Student: The target is the beta subunit of a putative indolepyruvate ferredoxin oxidoreductase from Slackia, and the binder is a helical minibinder of 76 residues.

Target sequence: MSDSAKTILLCGVGGQGTILAADLLARAAIASGDDVKLSEIHGMAQRGGAVTTVVRVGRAVGTMVADIGDADFLISFETTEALRNIAYLKQDGIAIVSDETIKPLTALTGRVPMPRGARKTLSGFGALVTPAELLARQAGSVKSVNVVLLGVLSTFLDYDEAVWLDVIRGRVPERFVDMNLKAFSLGRSFARDRAGQMG

Starting binder: SRARLFRFAYEAFRLVHEGKEDMPAQLEAIFQSLRGADRALLLLGIFGGYEHAPNPKAEAAAERIYLKLLAEYERE

Predicted structure:
Amino acid sequence: MSDSAKTILLCGVGGQGTILAADLLARAAIASGDDVKLSEIHGMAQRGGAVTTVVRVGRAVGTMVADIGDADFLISFETTEALRNIAYLKQDGIAIVSDETIKPLTALTGRVPMPRGARKTLSGFGALVTPAELLARQAGSVKSVNVVLLGVLSTFLDYDEAVWLDVIRGRVPERFVDMNLKAFSLGRSFARDRAGQMG
Amino acid sequence: SRARLFRFAYEAFRLVHEGKEDMPAQLEAIFQSLRGADRALLLLGIFGGYEHAPNPKAEAAAERIYLKLLAEYERE
């Protein structure tokens, strides 16, 4: 048993959704009795927000610089960022990836296309490719994509569902509570259904 | 196996991250020794790594070699 810590790497375009997801995760961990440390990794090209947030949870966690192969979980809002950050994932780690893609444009401005077959590469890793935008819309708003992904992640962590729901109720504005609770539940249901159908 | 799927992407990422002057030559040599899906894995590692290069010169070099090798890969 290696110190029981879990390293969770969250990435995607724009920082607000990543920050909220990391905050909810941290609150759930603290409410469950875990210690938490957060940090951020910014890429060289920070103009438009390739922000990667590292959350460590566990019995006693220290601050950690994310290194190649350190993450137990990679949570990504989009395929491109999942692929950009895949080298941080442990060989036996789990990637949870939104099935929405913001493809890089082929351009002389430093944006480059992904190689053909990149999405198939995620399937080869066993990534949980999640229809997070669809599920968020069913919950009431595409803004809840991150909460859908937290719902998926929650099935791999030892925090009670009631703790997650209480954390969401206490963090988001009252008018968005029901939507975010539904988004979380749809994410959990997707993960359980996916696990039952793998084989 | 999953270890093989990670190997080439991680190696490419590491080479770009270290950013040594011979990084493009090393990536090209590895690419030429590979075929098919393994080439795609190497390219993915460069794609992910170039924004984590240690300095702008290394970043530009990684982007240039990425585009060169990508063009060769896509022609297949």
């Amino acid at each position: 048993m290696s110190d029981s810590a879990k390293t969770i790497l969250l990435c995607g375009v724009g920082g607000q959704g990543t920050i909220l997801a990391a905050d909810l995760l941290a609150r759930a961990a603290i409410a469950s009795g875990d210690d938490v440390k957060l940090s951020e990794i910014h890429g060289m090209a920070q103009r438009g927000g390739a922000v990667t947030t590292v959350v460590r949870v566990g019995r006693a966690v220290g601050t950690m610089v994310a290194d190649i192969g350190d993450a137990d979980f990679l949570i990504s809002f989009e395929t491109t960022e999942a692929l950009r950050n895949i080298a941080y994932l442990k060989q036996d780690g789990i990637a949870i990836v939104s099935d929405e893609t913001i493809k890089p444009l082929t351009a002389l401005t430093g944006r480059v296309p992904m190689p053909r077959g990149a999405r198939k590469t995620l399937s080869g890793f066993g990534a949980l490719v999640t229809p997070a935008e669809l599920l968020a819309r069913q919950a009431g708003s595409v803004k809840s994509v991150n909460v859908v992904l937290l719902g998926v992640l929650s099935t791999f962590l030892d925090y009670d569902e009631a703790v997650w729901l209480d954390v969401i109720r206490g963090r988001v504005p009252e008018r968005f509570v029901d939507m975010n609770l539904k988004a979380f539940s749809l994410g959990r249901s997707f993960a359980r259904d996916r696990a039952g159908q793998m084989g | 196996s999953r270890a093989r799927l990670f190997r080439f992407a991680y190696e490419a990422f590491r080479l770009v991250h270290e950013g040594k002057e011979d990084m493009p030559a090393q990536l090209e040599a590895i690419f030429q020794s590979l075929r098919g899906a393994d080439r795609a894995l190497l390219l993915l590692g460069i794609f992910g790594g170039y924004e984590h290069a240690p300095n702008p010169k290394a970043e530009a070099a990684a982007e240039r070699i990425y585009l060169k090798l990508l063009a060769e890969y896509e022609r297949e």

What is the site like?

Tutor: It is made of helices and neighbouring loops, with a mix of nonpolar and charged side chains. All the structures and outcomes we discuss are computational predictions about the interface, not measurements.

Student: Each round is compared with the current lead, initially the starting binder. What do Leu70→Lys and Tyr73→Glu do in its helix 4?

Tutor: They are predicted to impair binding, so the lead stays. Leu70 rests on target Pro113 and Pro115, while Tyr73 lies against target Pro115 and Arg116 and hydrogen-bonds to the latter's backbone. The variant cannot be placed reliably, but charged side chains probably cover those proline rings poorly.

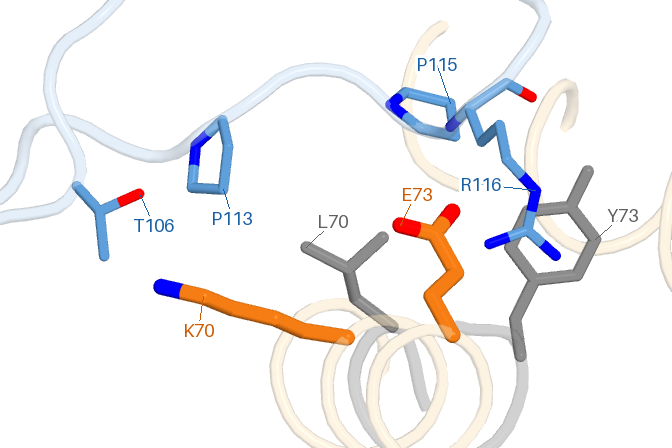
Leu70→Lys and Tyr73→Glu are overlaid on the earlier pose near target Pro113, Pro115 and Arg116, with old side chains gray, new ones orange and target residues blue. Dashes in these pictures mark polar contacts in a single prediction; the text follows the consensus of the predictions, so the two can differ.

Student: What about Phe6→Gln in helix 1, with Ala40→Lys in helix 3?

Tutor: This pair is predicted to improve binding and becomes the current lead. Ala40 only grazes the target, whereas Lys40 reaches along target Pro115 and Gly117, hydrogen-bonding to the Gly117 backbone and to Thr121. Position 6 trades target Phe125 for Gln91. The pose also shifts: binder Arg2 meets target Phe125, and binder Glu59 and Glu63 form salt bridges with target Arg111. Lysine's reach is a plausible cause, though neither substitution is tested alone.

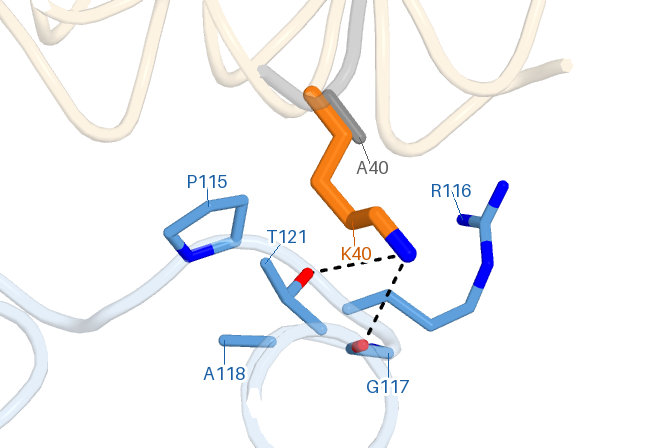
Ala40→Lys is shown beside target Pro115, Gly117 and Thr121.

Student: And Arg14→Leu with Tyr73→Thr?

Tutor: Together they are predicted to impair binding severely. In the lead, Arg14 of helix 1 leans on target Ile68, and Tyr73 covers target Pro115 and Arg116. No dependable pose emerges for the variant. Threonine may be too short to replace the ring, but losing the arginine could matter too.

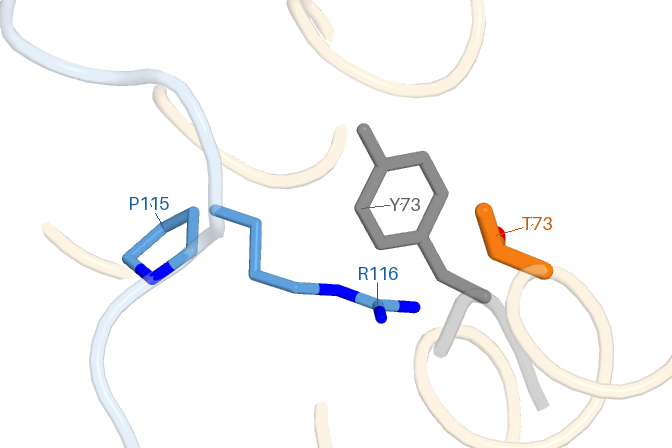
Tyr73→Thr appears with target Pro115 and Arg116.

Student: How do Leu41→Ile, His52→Leu and Glu74→Asp fare?

Tutor: They are predicted to impair binding greatly. Leu41 hardly reaches target Thr121, but His52, in a binder loop, touches target Met44 and hydrogen-bonds to Tyr88, and Glu74 forms a salt bridge with target Arg116. Leucine cannot make that side-chain hydrogen bond, and aspartate has less reach than glutamate. Either might explain the loss, although the new contacts are uncertain.

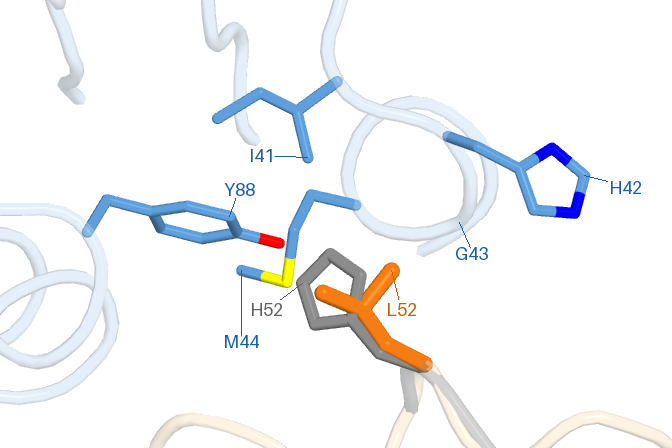
His52→Leu is overlaid on the earlier pose near target His42, Met44 and Tyr88.

Student: What happens with Arg2→Trp, Glu63→Tyr and Tyr73→Asn?

Tutor: Binding is predicted to be badly impaired. Arg2, at the start of helix 1, hydrogen-bonds to the target backbone at Gln91, Gly93 and Phe125, a network tryptophan is unlikely to reproduce. The round also removes the Glu63 charge that pairs with target Arg111, along with the Tyr73 ring. With no reliable pose, these losses cannot be untangled.

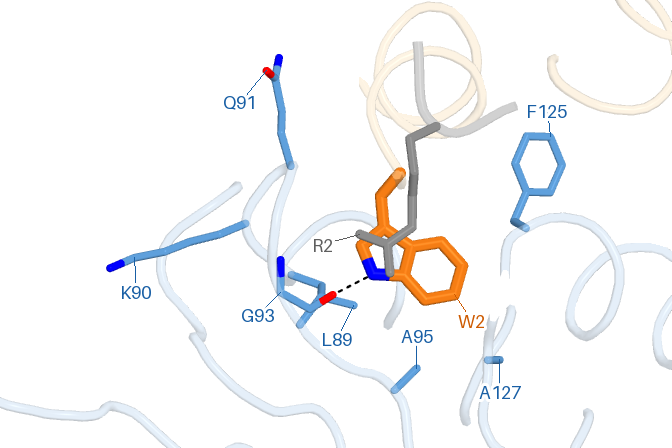
Arg2→Trp is drawn with target Gln91, Gly93 and Phe125.

Student: And Tyr10→Trp, Leu44→Tyr and Glu59→Lys?

Tutor: This set is predicted to impair binding sharply. Tyr10, in helix 1, hydrogen-bonds to the backbone of target Ile86 and Leu89. Leu44, in helix 3, sits among target Leu83, Pro115 and Thr121, and Glu59 pairs with target Arg47 and Arg111. The variant's placement is unclear, but larger rings may crowd their sites, and lysine would bring positive charge toward the arginines.

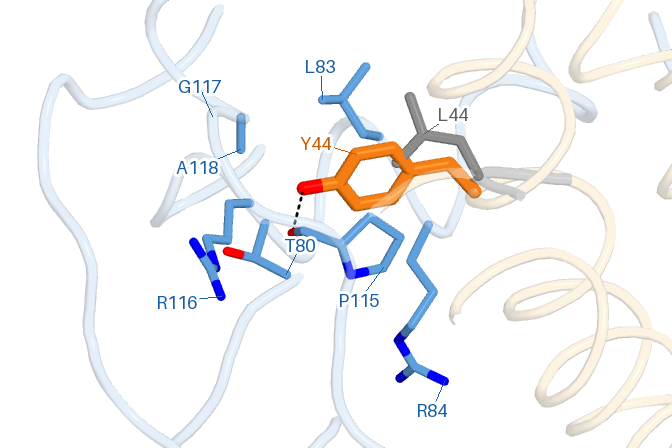
Leu44→Tyr is shown among target Leu83, Arg84 and Pro115.

Student: What of Gln6→Phe with Phe47→Trp?

Tutor: The pair is predicted to impair binding heavily. Gln6 touches target Gln91, while Phe47, in helix 3, is surrounded by target Thr80, Arg84, Val112, Pro113 and Met114. The variant has no trustworthy pose. Since the starting binder accommodates Phe6, suspicion falls on tryptophan being too bulky for that pocket.

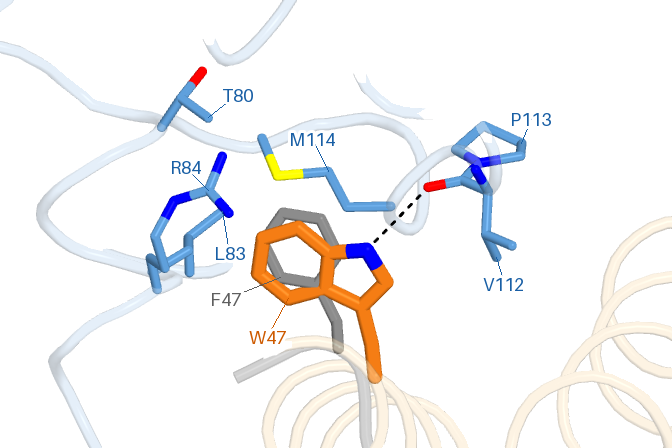
Phe47→Trp appears among target Thr80, Arg84, Val112 and Met114.

Student: How about Arg2→Asn with Tyr73→Asp?

Tutor: These are predicted to impair binding greatly, so the lead still carries just Gln6 and Lys40 as changes. Asparagine probably cannot span the gap to the target backbone that Arg2 reaches, and aspartate offers little surface to lay on target Pro115. That is inference from the lead's contacts, as the variant's are unresolved.

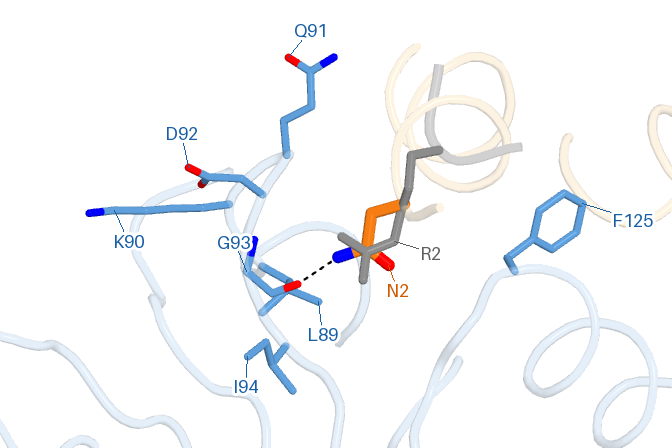
Arg2→Asn is pictured near target Gln91, Gly93 and Phe125.

Student: What do His17→Arg and Leu44→Ile do?

Tutor: They are predicted to improve binding greatly, and both enter the current lead. His17, in helix 1, has no lasting contact, but Arg17 forms a salt bridge with target Asp67 and lies against Ile68. Ile44 keeps target Leu83 and Thr121 while letting go of Pro115, and binder Glu63 loses its bridge to target Arg111. The new charge pair is an appealing explanation, though isoleucine's shape may contribute.

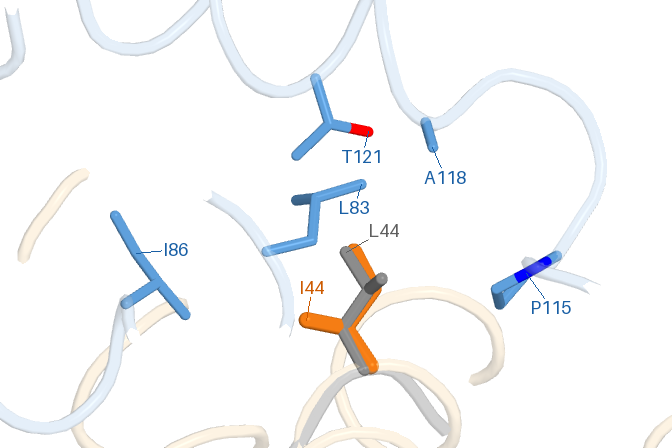
Leu44→Ile is shown with target Leu83, Pro115 and Thr121.

Student: And Gln6→Phe with Tyr50→Ile?

Tutor: That combination is predicted to impair binding and is not kept. Phe6 adds target Leu89 to the Gln91 contact, but Ile50, in helix 3, scarcely reaches target Val112, where the tyrosine rests. Binder Tyr10 also loses target Ile86, and Leu70 loses target Pro115. These losses seem to outweigh the gains, which include a restored Glu63 salt bridge.

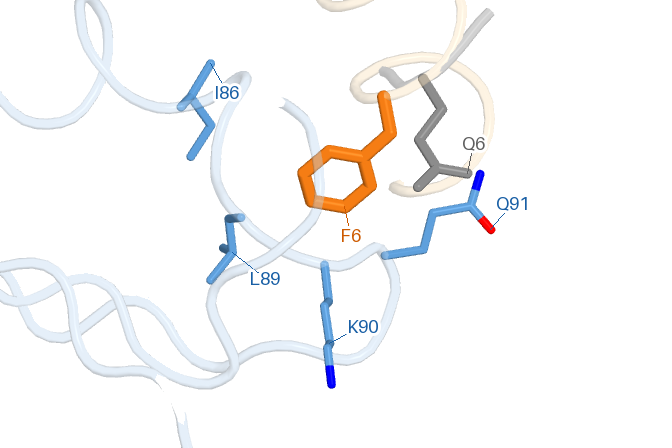
Gln6→Phe is drawn beside target Ile86, Leu89 and Gln91.

Student: What about Gln6→Phe with Leu41→Ala and Glu59→Met?

Tutor: This trio is predicted to improve binding and becomes the current lead. Phe6 now nestles among target Ile86, Leu89, Gln91 and Phe125. Ala41 largely gives up leucine's contact with target Phe125, while binder Ala9 gains one and Leu5 meets target Gly124. Met59, in helix 4, settles on target Met44, replacing a marginal contact with Arg111. A smaller residue at 41 may let helix 1 sit closer, but the credit belongs to the combination.

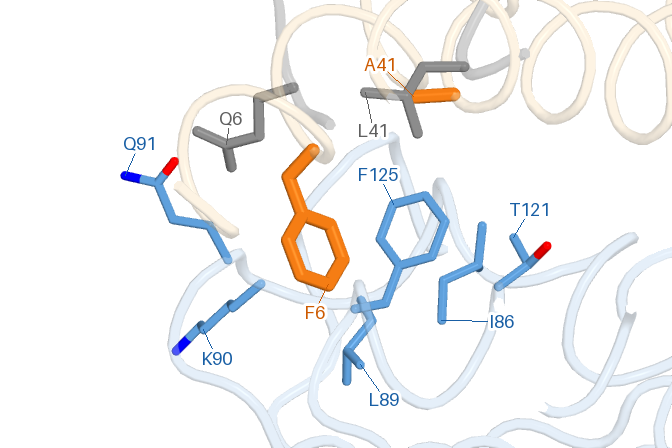
Gln6→Phe and Leu41→Ala appear with target Ile86, Leu89, Gln91 and Phe125.

Student: How do Phe13→Met and Leu70→Met compare?

Tutor: Predicted binding is about the same, so the lead stands. In helix 1, Met13 touches target Ile68, Ala87 and Tyr88 just as Phe13 does, suggesting that nonpolar bulk may suffice there. Met70 loses leucine's hold on target Pro113 and Pro115, and the contacts do not clearly explain why that costs so little.

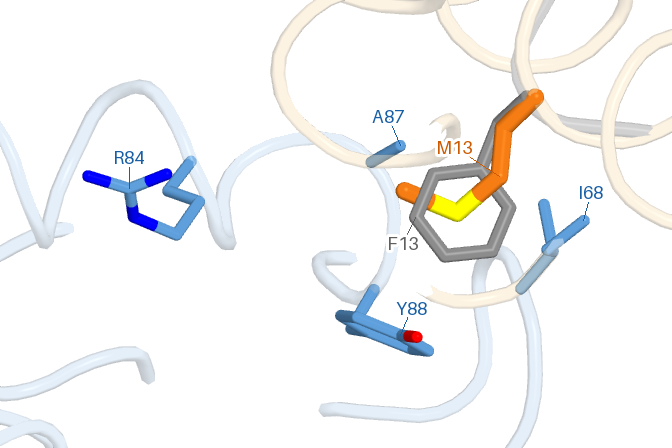
Phe13→Met is shown against target Ile68, Ala87 and Tyr88.

Student: And Arg2→Lys with Ala12→Gly?

Tutor: They are predicted to leave binding essentially unchanged, and neither is carried forward. Lys2 stays on target Phe125 but lacks arginine's hydrogen bonds to the Gln91 and Gly93 backbone, so those bonds look dispensable in this lead. Binder position 12 makes no persistent contact either way.

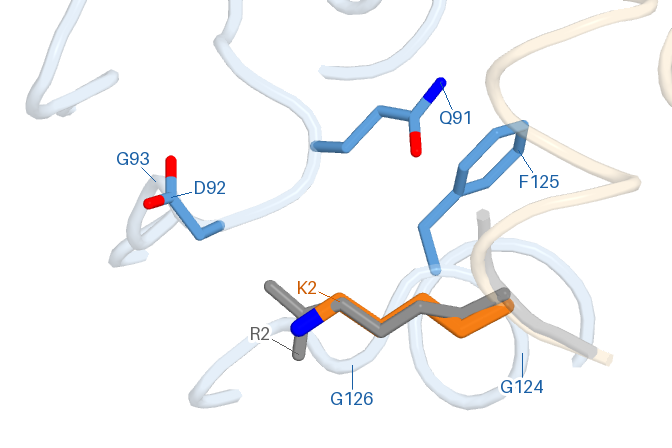
Arg2→Lys is pictured with target Gln91, Gly93 and Phe125.

Student: What follows from Tyr10→Gln, His52→Phe and Glu63→Asp?

Tutor: The round is predicted to impair binding. Gln10 still hydrogen-bonds to the target backbone, at Ala87 and Leu89 instead of Leu89 and Gln91, but loses touch with Gly69. Phe52 exchanges the hydrogen bond to target Tyr88 for packing against target Ile41, His42 and Gly43, and Asp63 falls short of target Val112. The new contacts apparently fail to repay the old.

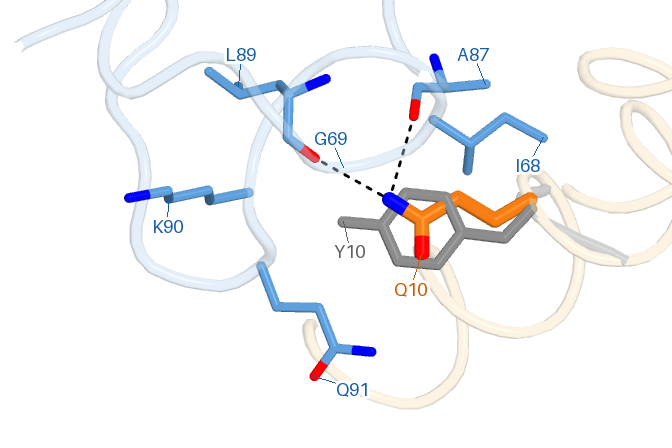
Tyr10→Gln is drawn near target Ile68, Ala87 and Leu89.

Student: What about Pro54→Asn with Leu67→Val?

Tutor: They are predicted to impair binding severely. Pro54, in a binder loop, only brushes target Met44, and Leu67, in helix 4, rests on target Pro113. The variant cannot be positioned with confidence, and those modest contacts hardly explain so large an effect. Proline's rigidity and leucine's preference for helices may support the binder's own shape.

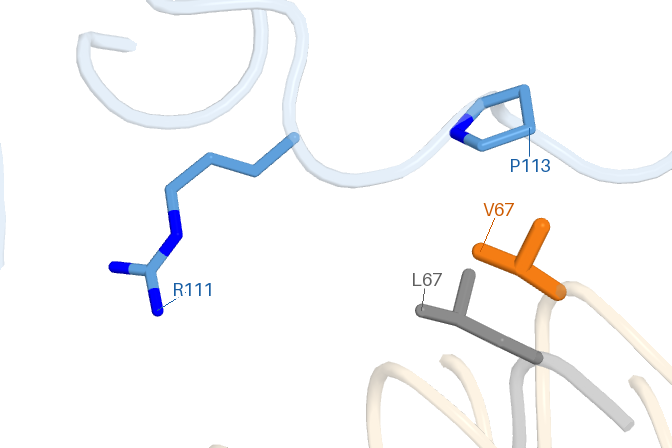
Leu67→Val appears beside target Arg111 and Pro113.

Student: And Lys40→Glu with Phe47→Trp?

Tutor: Here binding is predicted to be greatly impaired. Lys40 hydrogen-bonds to target Thr121 and the Arg116 backbone, and glutamate cannot act as the same kind of donor. Phe47 fills the space among target Thr80, Arg84, Val112 and Met114. Both variants with Trp47 lack a credible pose, which fits crowding without proving it.

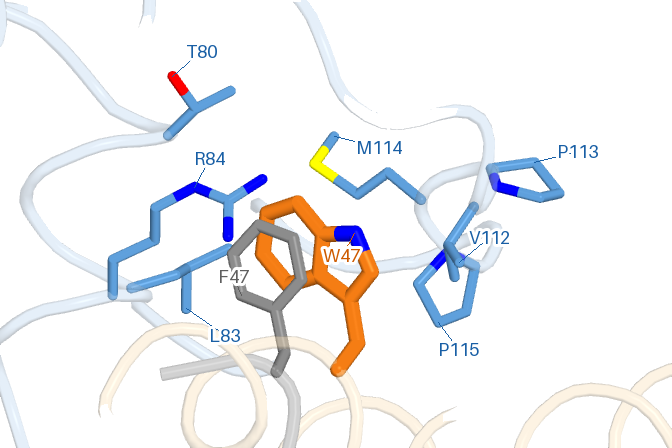
Phe47→Trp is shown with target Thr80, Arg84, Val112 and Met114.

Student: What do Phe6→Asp and Arg17→Met do?

Tutor: This pair is predicted to impair binding strongly. Asp6 abandons target Ile86, Leu89 and Gln91 and only skims Phe125, probably because a charge suits that largely nonpolar patch poorly. Binder Leu5 and Ala9 lose contacts too. Met17 still touches target Ile68 but cannot form the salt bridge with Asp67.

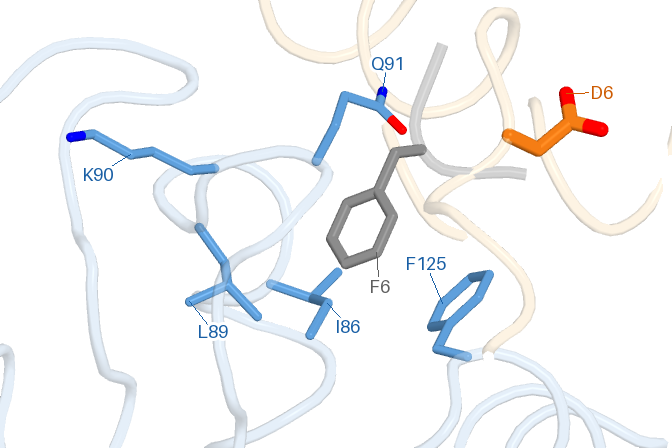
Phe6→Asp is drawn among target Ile86, Leu89, Gln91 and Phe125.

Student: Which design ranks best overall?

Tutor: The lead from the round with Gln6→Phe, Leu41→Ala and Glu59→Met does. Relative to the start it carries His17→Arg, Ala40→Lys, Leu41→Ala, Leu44→Ile and Glu59→Met, with position 6 back at phenylalanine. Together these are predicted to improve binding greatly, and the interface is modelled with confidence.

Final binder: SRARLFRFAYEAFRLVREGKEDMPAQLEAIFQSLRGADRKALLIGIFGGYEHAPNPKAMAAAERIYLKLLAEYERE

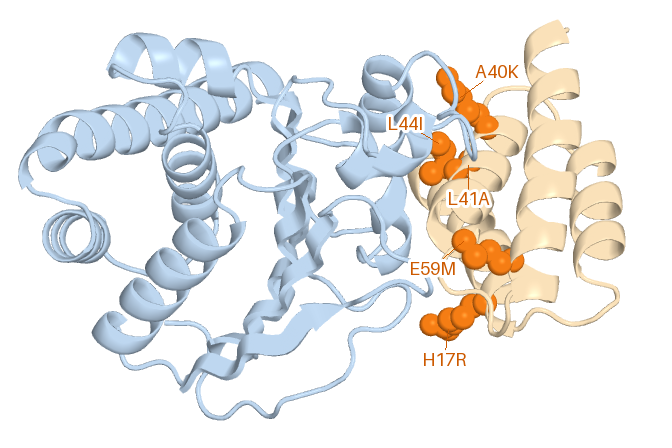
The final complex shows the target in pale blue and the binder in pale orange, with side chains that differ from the start as orange spheres.

Student: So what does this target want from a binder?

Tutor: The predictions favor well-fitted nonpolar packing bordered by long polar side chains. On helix 1, that means Phe6 against target Ile86, Leu89 and Phe125, in the company of a small residue at binder position 41. It also means Tyr10 bonding to the target backbone, phenylalanine or methionine at 13, and Arg17 reaching target Asp67. Position 2 accepts arginine or lysine.

On helix 3, they favor Lys40 as a hydrogen-bond donor, an aliphatic residue at 44, Phe47 in its pocket and Tyr50 on target Val112. Beyond it, His52 bonds to target Tyr88, Met59 meets target Met44, and binder Tyr66, Leu67 and Leu70 cover the target loop around Pro113.

They disfavor larger rings at binder positions 44 and 47, acids at 6 and 40, and shorter side chains at 50 and 67. Every round replacing Tyr73 also ranks lower, although it is not among the final contacts. Since all substitutions come in groups, each preference is an inference that may depend on its partners.